# Reading a nanobody interface, mutant by mutant

The target is an aspartyl protease from Cyanobacteriota.

Target sequence: MIHGYFGDEGQLFFEVELISADGLNMPVDTLLDTGFTGFMAINKQDLDALNWEFISEQRMRTAQGIKIFDIYLGKVILDNQEYEIPVYAGDQLTEILLGSRWLEFLPLVVNFQAGILTLG

Starting nanobody, numbered sequentially along the chain: QVQLVESGGGLAKPGGSLRLSCVATGTISNIFLGGWYRQAPGKDRELVAEINEDGDTNYADSVKGRFTISRDDAKNAVYLQMSDLKSEDTAVYYCNIIDLGKPTPRISLGKYWGQGTRVTVSS

Computed backbone of the complex, before any changes:
Amino acid sequence: MIHGYFGDEGQLFFEVELISADGLNMPVDTLLDTGFTGFMAINKQDLDALNWEFISEQRMRTAQGIKIFDIYLGKVILDNQEYEIPVYAGDQLTEILLGSRWLEFLPLVVNFQAGILTLG
Amino acid sequence: QVQLVESGGGLAKPGGSLRLSCVATGTISNIFLGGWYRQAPGKDRELVAEINEDGDTNYADSVKGRFTISRDDAKNAVYLQMSDLKSEDTAVYYCNIIDLGKPTPRISLGKYWGQGTRVTVSS
């Protein structure tokens, strides 16, 4: 179980660790976004430090038209467990997104009144 | 370990059809991405077609309208129906599968390639 924190506008943030292909652990904040149905999305500019393996290029329909996303073989640590996941990379992401695919096996608890935010 | 068994290649005439099959053996949880690549002698391997877990497809321009990729998750299989074959389709065809493991015990991605199946199109 990991503990998150609320942003000023009610965002749900969690810290995870990215593992570069060279084995370097990089703590990052992620925004939980249930509108993203994958595991993780990242800005392409952040990939240079990670050296992750490219898997595929996918075209996805968005509100702004068809966008191209690259998919990488990414490695993350969440709740002291290591995961190898497909990570979507796009051009205009301002946050690293944590998607709803995690919620298929990790329970999410959100209680604004009690100040409780947990994943796992 | 996972092994990919490709079949359905062979000799065809121009305008003919072939159906390539790729069946994964061993422990496969979920085909995240299935695809077919081809390599002609003296050329680089190129993407022919791919299909994701939602069934969305992507094709090389040179095969659009002639080739159809499909999947059968019950059989852990990916297929390439090739129609209206041309001499430039002559190549070794390779199946590629990206397997996304189950969350229990841990999620992992496996990337697997087949050994290749030859397709020859000649008059």

All structures and binding effects here come from computation, and none has been measured.

## Mutant 1

What is the expected binding outcome of P103M, I107L and L109K, all in CDR3?

Prediction: Probably much weaker binding than the starting design, our first reference.

In the reference, P103 rests on target F105, I107 on target F39, Y83 and F105, and L109 on target L73, E84, I85 and P86. The mutant cannot be placed reliably. Putting charged lysine into a largely hydrophobic patch is a plausible cause.

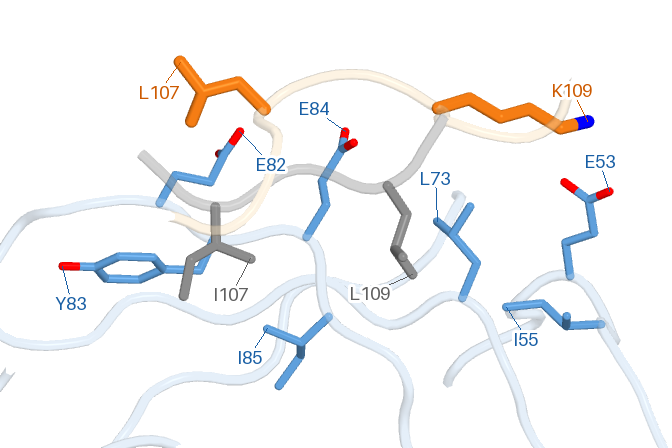
I107L and L109K overlaid on the reference pose near target L73, Y83 and I85, with old side chains gray, new ones orange and target residues blue. Only one of the repeated predictions is pictured each time, with dashes for its possible hydrogen bonds; some don't hold up in repeat predictions, and the text doesn't count them.

## Mutant 2

Which way does binding move with I98V, P103V and S108T in CDR3?

Prediction: No real change, so the reference stays.

The shorter V98 only grazes target I55, V103 loses target F105, and T108 eases off target E84. Meanwhile, binder L109 gains a backbone hydrogen bond with E84, which may offset the lost packing.

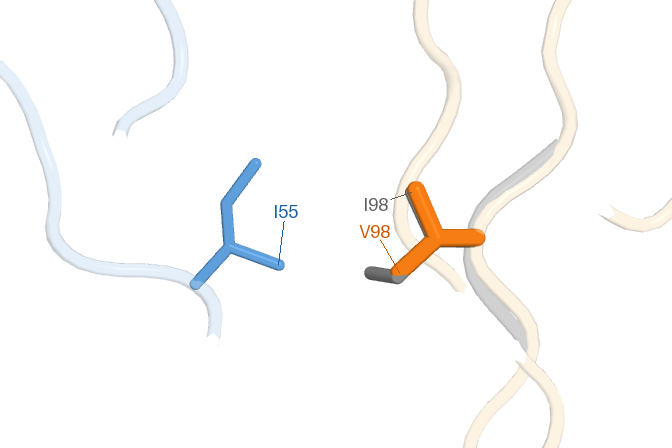
I98V beside target I55.

## Mutant 3

How do E53D in CDR2 and R106K in CDR3 shift affinity?

Prediction: Downward; affinity likely drops.

D53 keeps the salt bridge to target R101. Where R106 brushes target Q81 and E82, lysine brushes only E82, and binder I107 loses target F105. Both charges are preserved, so side-chain reach and shape may matter.

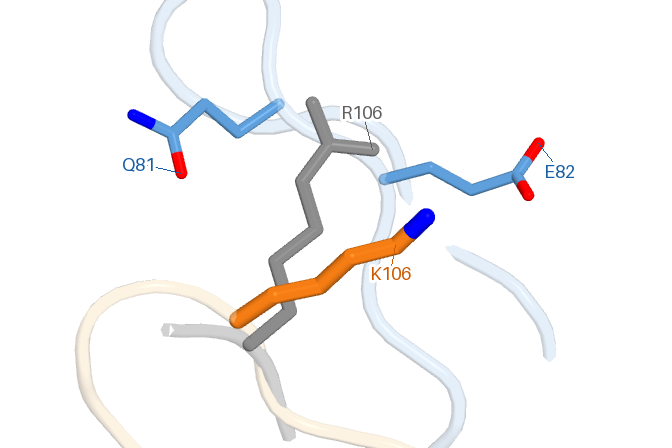
R106K near target Q81 and E82.

## Mutant 4

What should we expect from N30H in CDR1 with S108T in CDR3?

Prediction: Probably improved binding, making this the new reference.

H30 only skims target R101, as asparagine does. T108 loosens its contact with target E84, while binder L109 gains a hydrogen bond to E84 through the backbone. Threonine favors extended backbones and may steady this stretch, although mutant 2 also carries it without a net gain.

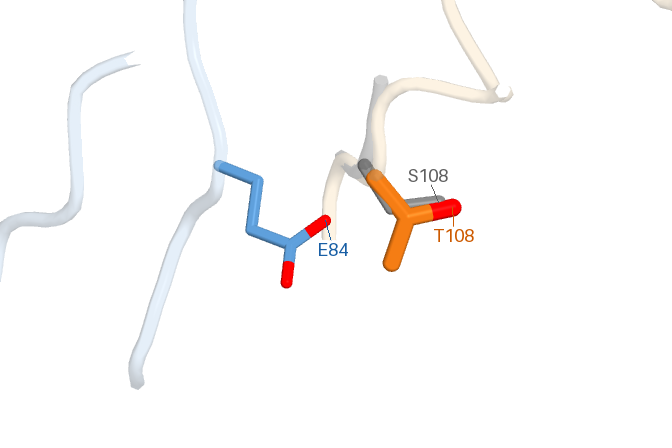
S108T beside target E84.

## Mutant 5

In which direction do L33F in CDR1, plus P103I and R106K in CDR3, move binding?

Prediction: Sharply downward.

F33 presses against target S56 and Q58, which leucine only grazes, and I103 keeps target F105. However, K106 gives up the reference arginine's packing on target E82 and Y83 and its salt bridge to E82. Binder E50 also loses its hydrogen bond to target S56, and binder L109 its hold on target E84, apparently outweighing the added packing.

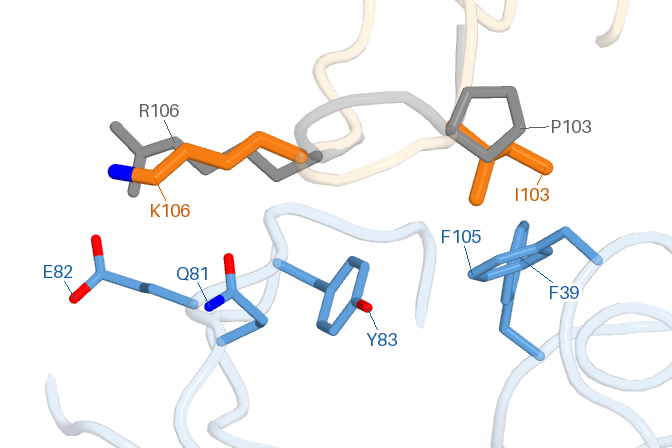
P103I and R106K near target E82, Y83 and F105.

## Mutant 6

Does affinity rise or fall with L33I in CDR1 and P103F and I107R in CDR3?

Prediction: It likely falls.

I33 remains peripheral, while F103 extends proline's contact with target F105 to F39, Y83 and W102. R107 abandons isoleucine's aromatic partners and its backbone pairing with target E84, and binder L109 loses E84 and I85. Despite some new contacts nearby, phenylalanine seems unable to make up for isoleucine.

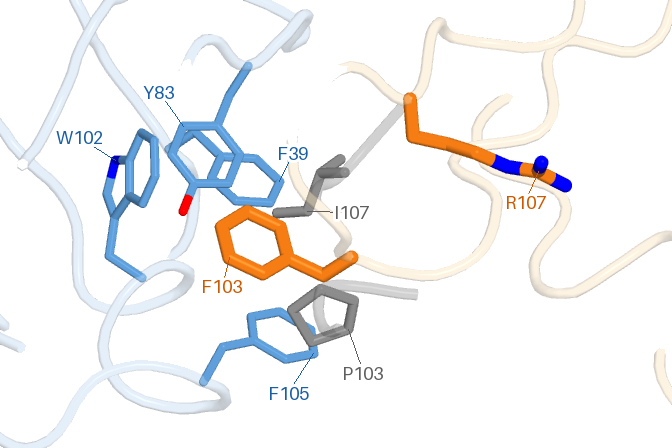
I107R and P103F near target F39, Y83, W102 and F105, with the old binder overlaid on the new pose.

## Mutant 7

What is the likely effect of N58Q in CDR2 with P103G and L109F in CDR3?

Prediction: Probably diminished binding.

The binder's longer Q58 hydrogen-bonds to the backbone of target E57, but G103 loses target F105. F109 reaches target I55 while losing I85, and neither it nor binder I107 keeps a backbone hydrogen bond to target E84. Binder K102 also approaches the like-charged target R101, which may add repulsion.

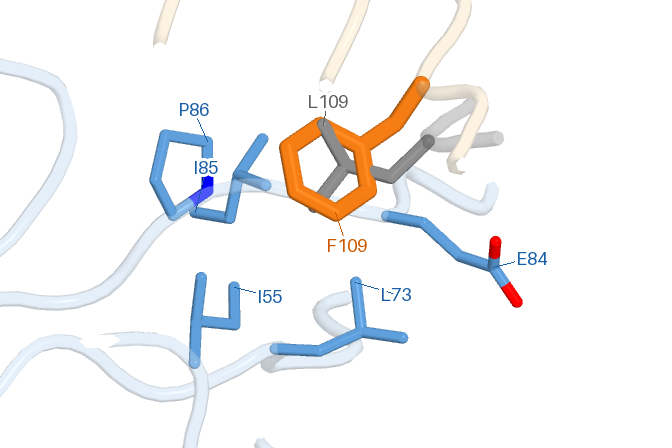
L109F among target I55, L73, E84, I85 and P86.

## Mutant 8

Where does binding go with F32S and L33F in CDR1 and R106F in CDR3?

Prediction: Steeply downward, with no dependable pose.

Small, polar serine removes the ring that covers target I71 and P86, and F106 cannot form arginine's salt bridge to target E82. Either loss could matter, as could the extra bulk of F33 near target S56 and Q58.

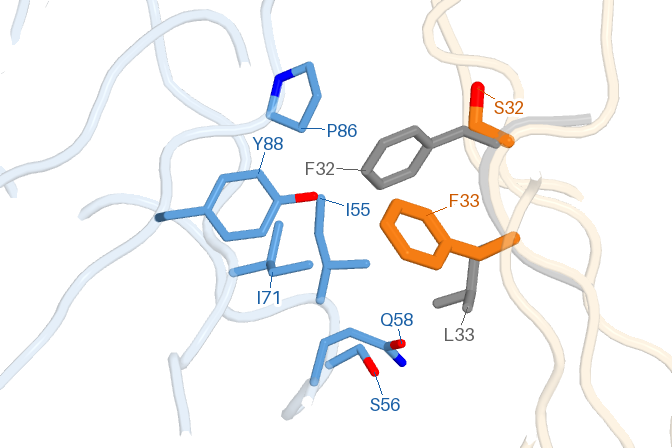
L33F and F32S overlaid on the reference pose near target S56, Q58, I71 and P86.

## Mutant 9

How does affinity respond to E50I in CDR2 and L109Y in CDR3?

Prediction: It likely drops a long way.

I50 touches target Q58 but cannot make glutamate's hydrogen bonds to it and S56. Y109 hydrogen-bonds to target E53 and keeps L73, yet leaves E84, I85 and P86. Binder I107 again loses its backbone pairing, suggesting that a ring at 109 fits this strand poorly.

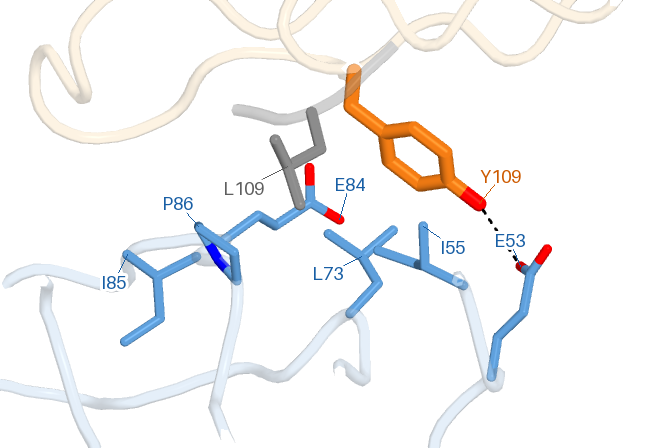
L109Y near target E53, L73, I85 and P86.

## Mutant 10

What outcome is expected for E53N in CDR2 with T108S and L109R in CDR3?

Prediction: Probably greatly diminished binding.

Neutral N53 forfeits the salt bridge to target R101, and S108 has no lasting contact. R109 forms a salt bridge with target E84 but leaves I85 and P86. The pose shifts, and binder L100 and I107 both lose target F39. The new charge pair seems a poor trade.

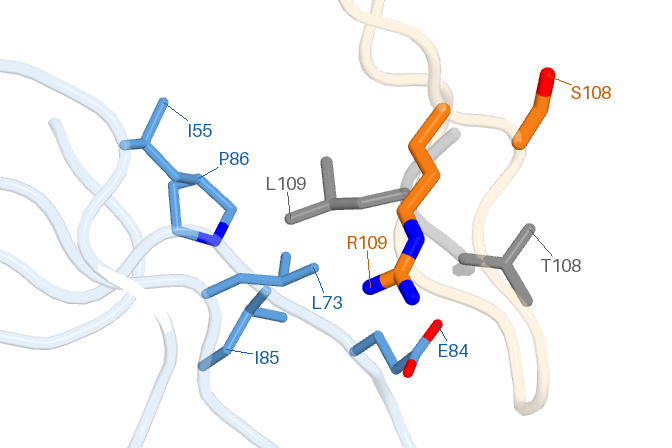
L109R and T108S near target L73, E84, I85 and P86.

## Mutant 11

Which way do F32V in CDR1 and T108V in CDR3 take binding?

Prediction: Far downward, and the mutant has no reliable placement.

Valine is hydrophobic but probably too short to cover target I71 and P86 as F32 does. T108V swaps a hydroxyl for a methyl where contact with target E84 is already faint, so position 32 is the likelier culprit.

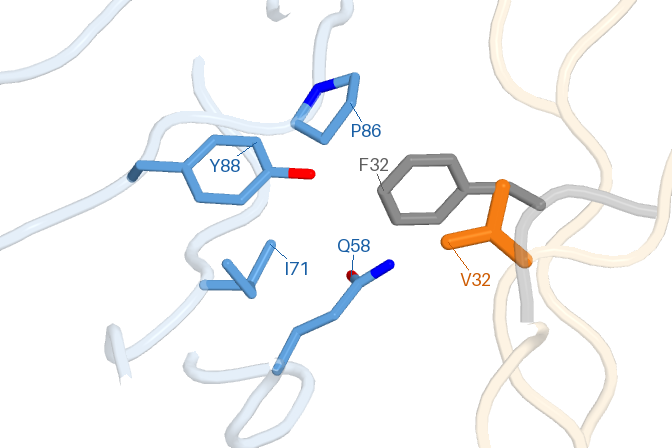
F32V near target I71 and P86.

## Mutant 12

What happens to affinity with E50G in CDR2 and L100I and I107T in CDR3?

Prediction: It likely falls steeply.

No convincing pose emerges. Glycine removes the side chain that hydrogen-bonds to target S56 and Q58, I100 changes the shape presented to target F39, and T107 brings a hydroxyl to the target's aromatic cluster. Their effects cannot be separated.

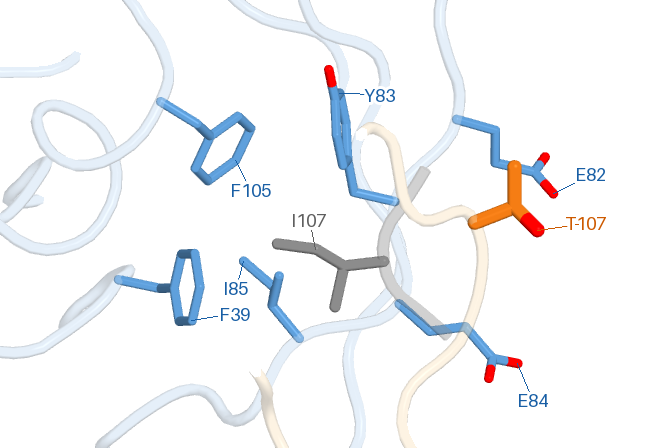
I107T near target F39, Y83 and F105.

## Mutant 13

What is the expected result of L33I in CDR1 with L109G in CDR3?

Prediction: Probably far weaker binding, with an uncertain pose.

Position 33 hardly meets the target, and mutant 6 retains a pose with isoleucine there. Suspicion therefore falls on glycine, which strips away leucine's packing on target L73, I85 and P86 and makes the backbone more flexible.

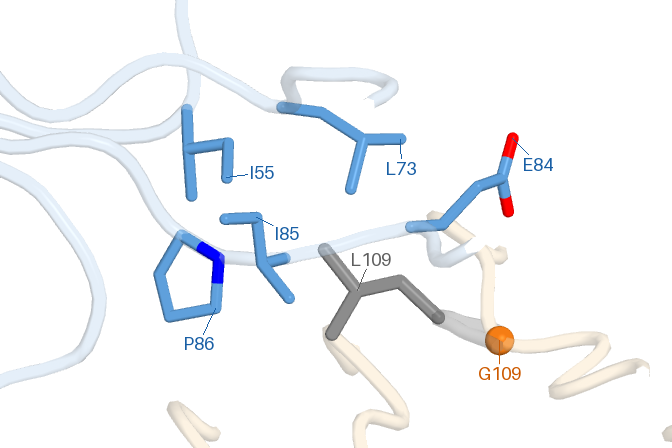
L109G near target L73, I85 and P86.

## Mutant 14

In which direction does binding change with E50Y in CDR2 and I98K in CDR3?

Prediction: Strongly downward.

Again no pose can be trusted. Bulky tyrosine is unlikely to reproduce glutamate's hydrogen bonds to target S56 and Q58, while lysine puts a charge where I98 meets hydrophobic target I55.

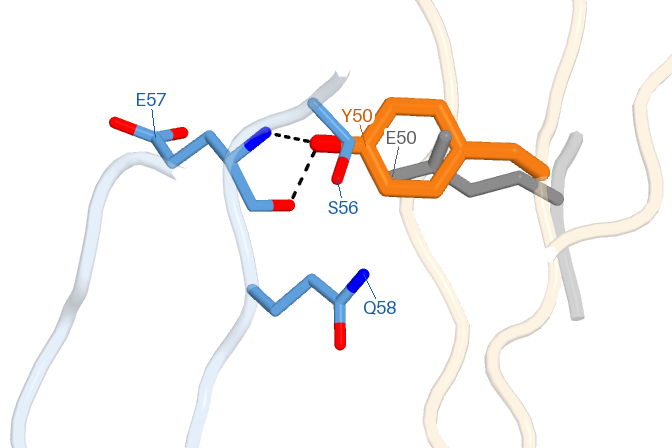
E50Y beside target S56, E57 and Q58.

## Mutant 15

How do N58K in CDR2 and I98V and K111R in CDR3 shift affinity?

Prediction: Upward; affinity likely rises, and this becomes the reference.

K58 hydrogen-bonds to the backbone of target E57, which asparagine only brushes. R111 keeps lysine's salt bridge to target E53, and its broader guanidinium group also bonds to the backbone of target F54 and I55. These additions plausibly outweigh V98's lighter contact with I55.

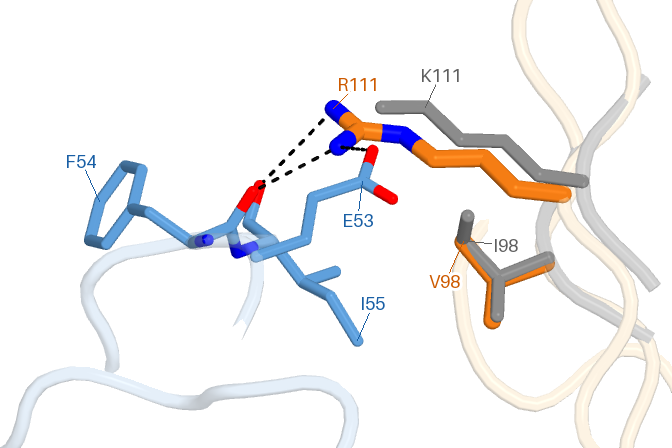
K111R and I98V near target E53, F54 and I55.

## Mutant 16

What do we expect from I28V in CDR1 with D99L and G110K in CDR3?

Prediction: Probably improved binding, so these replacements are carried forward.

None of these positions holds a lasting target contact, before or after. Binder L109, however, now reaches target I55 and pairs backbone to backbone with E84. The replacements may shape the loop or suit the acidic target through their added net positive charge, but direct contacts do not explain the gain.

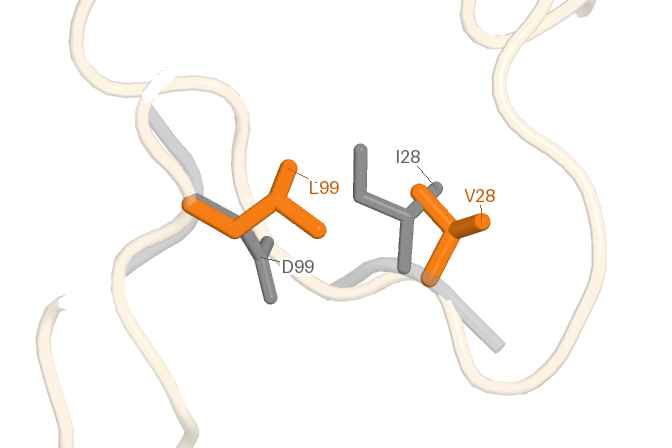
I28V and D99L, with no target residue close enough to draw.

## Mutant 17

Which way does binding go with K58Y in CDR2 and T108A in CDR3?

Prediction: Markedly downward.

Y58 loses the hydrogen bond to target E57's backbone. A108 still grazes target E84, but binder R106 slips off target Y83 and binder L109 off E84 and I85. Threonine may support its neighbors more than its own faint contact suggests.

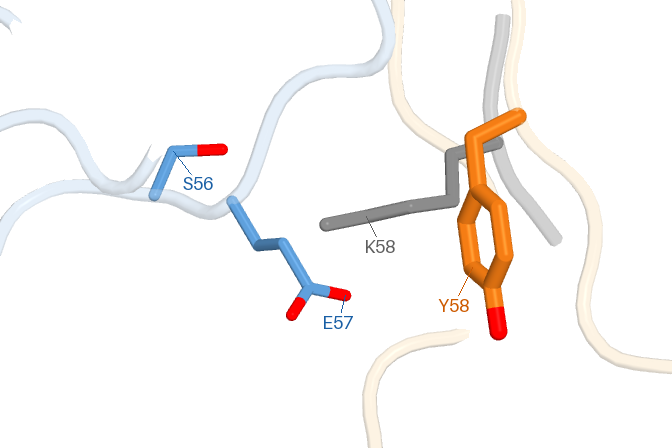
K58Y near target S56 and E57.

## Mutant 18

How is affinity affected by F32W in CDR1, E50L in CDR2 and R106N in CDR3?

Prediction: It likely drops substantially.

W32 keeps target I71 and P86 and adds I55, which binder L109 loses. L50 cannot hydrogen-bond to target S56 and Q58, and the shorter N106 gives up arginine's packing on target Q81 and Y83. A new salt bridge from binder K58 to target E57 does not appear to compensate.

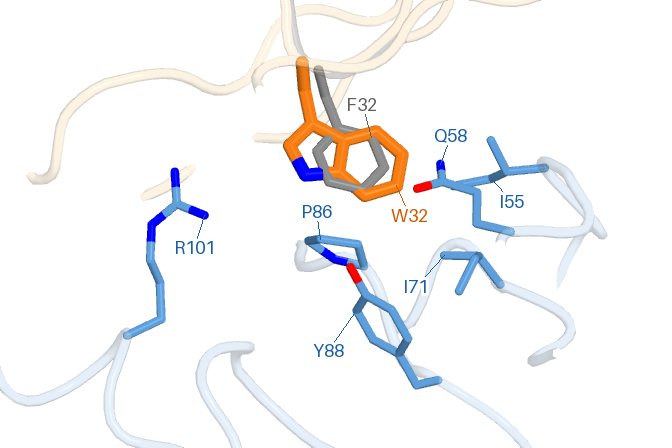
F32W near target I55, I71 and P86.

## What this target wants

The best design is mutant 16, which carries I28V, N30H, N58K, I98V, D99L, S108T, G110K and K111R. It has a confidently modelled interface and is predicted to bind far better than the start.

Final sequence: QVQLVESGGGLAKPGGSLRLSCVATGTVSHIFLGGWYRQAPGKDRELVAEINEDGDTKYADSVKGRFTISRDDAKNAVYLQMSDLKSEDTAVYYCNIVLLGKPTPRITLKRYWGQGTRVTVSS

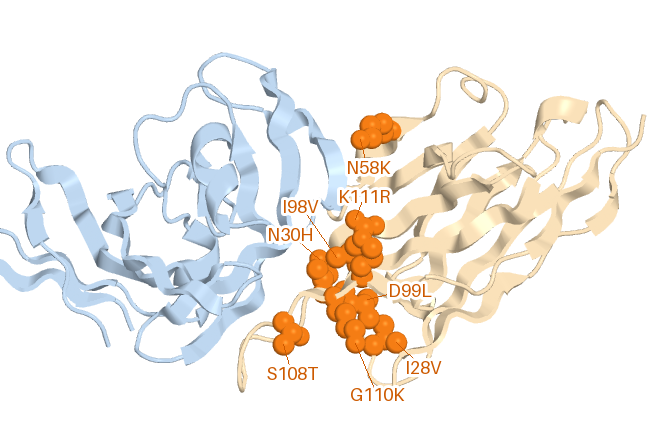
The final complex, with the target pale blue, the binder pale orange and side chains that differ from the start as orange spheres.

Every mutant combines replacements, so individual preferences are inferences. The predictions favor a hydrophobic CDR3 core: binder I107 against target F39, Y83 and F105, and binder L109 against target I55, L73, I85 and P86, both pairing their backbones with target E84. Threonine suits position 108 between them. Binder L100 and P103 add packing on target F39 and F105 respectively, while the aromatic F32 in CDR1 covers target I71 and P86.

Around that core, they favor polar side chains with enough reach: binder E50 and N52 for target Q58, with E50 also bonding to S56; binder E53 for target R101; binder K58 for target E57's backbone; binder R106 along target Q81 and Y83; and binder R111 for target E53 and the adjacent backbone.

They disfavor charges, rings or glycine at binder position 109, polar residues at 107, small residues at 32, and losing E50 or R106. The predicted gains come from keeping these anchors and adjusting the positions around them.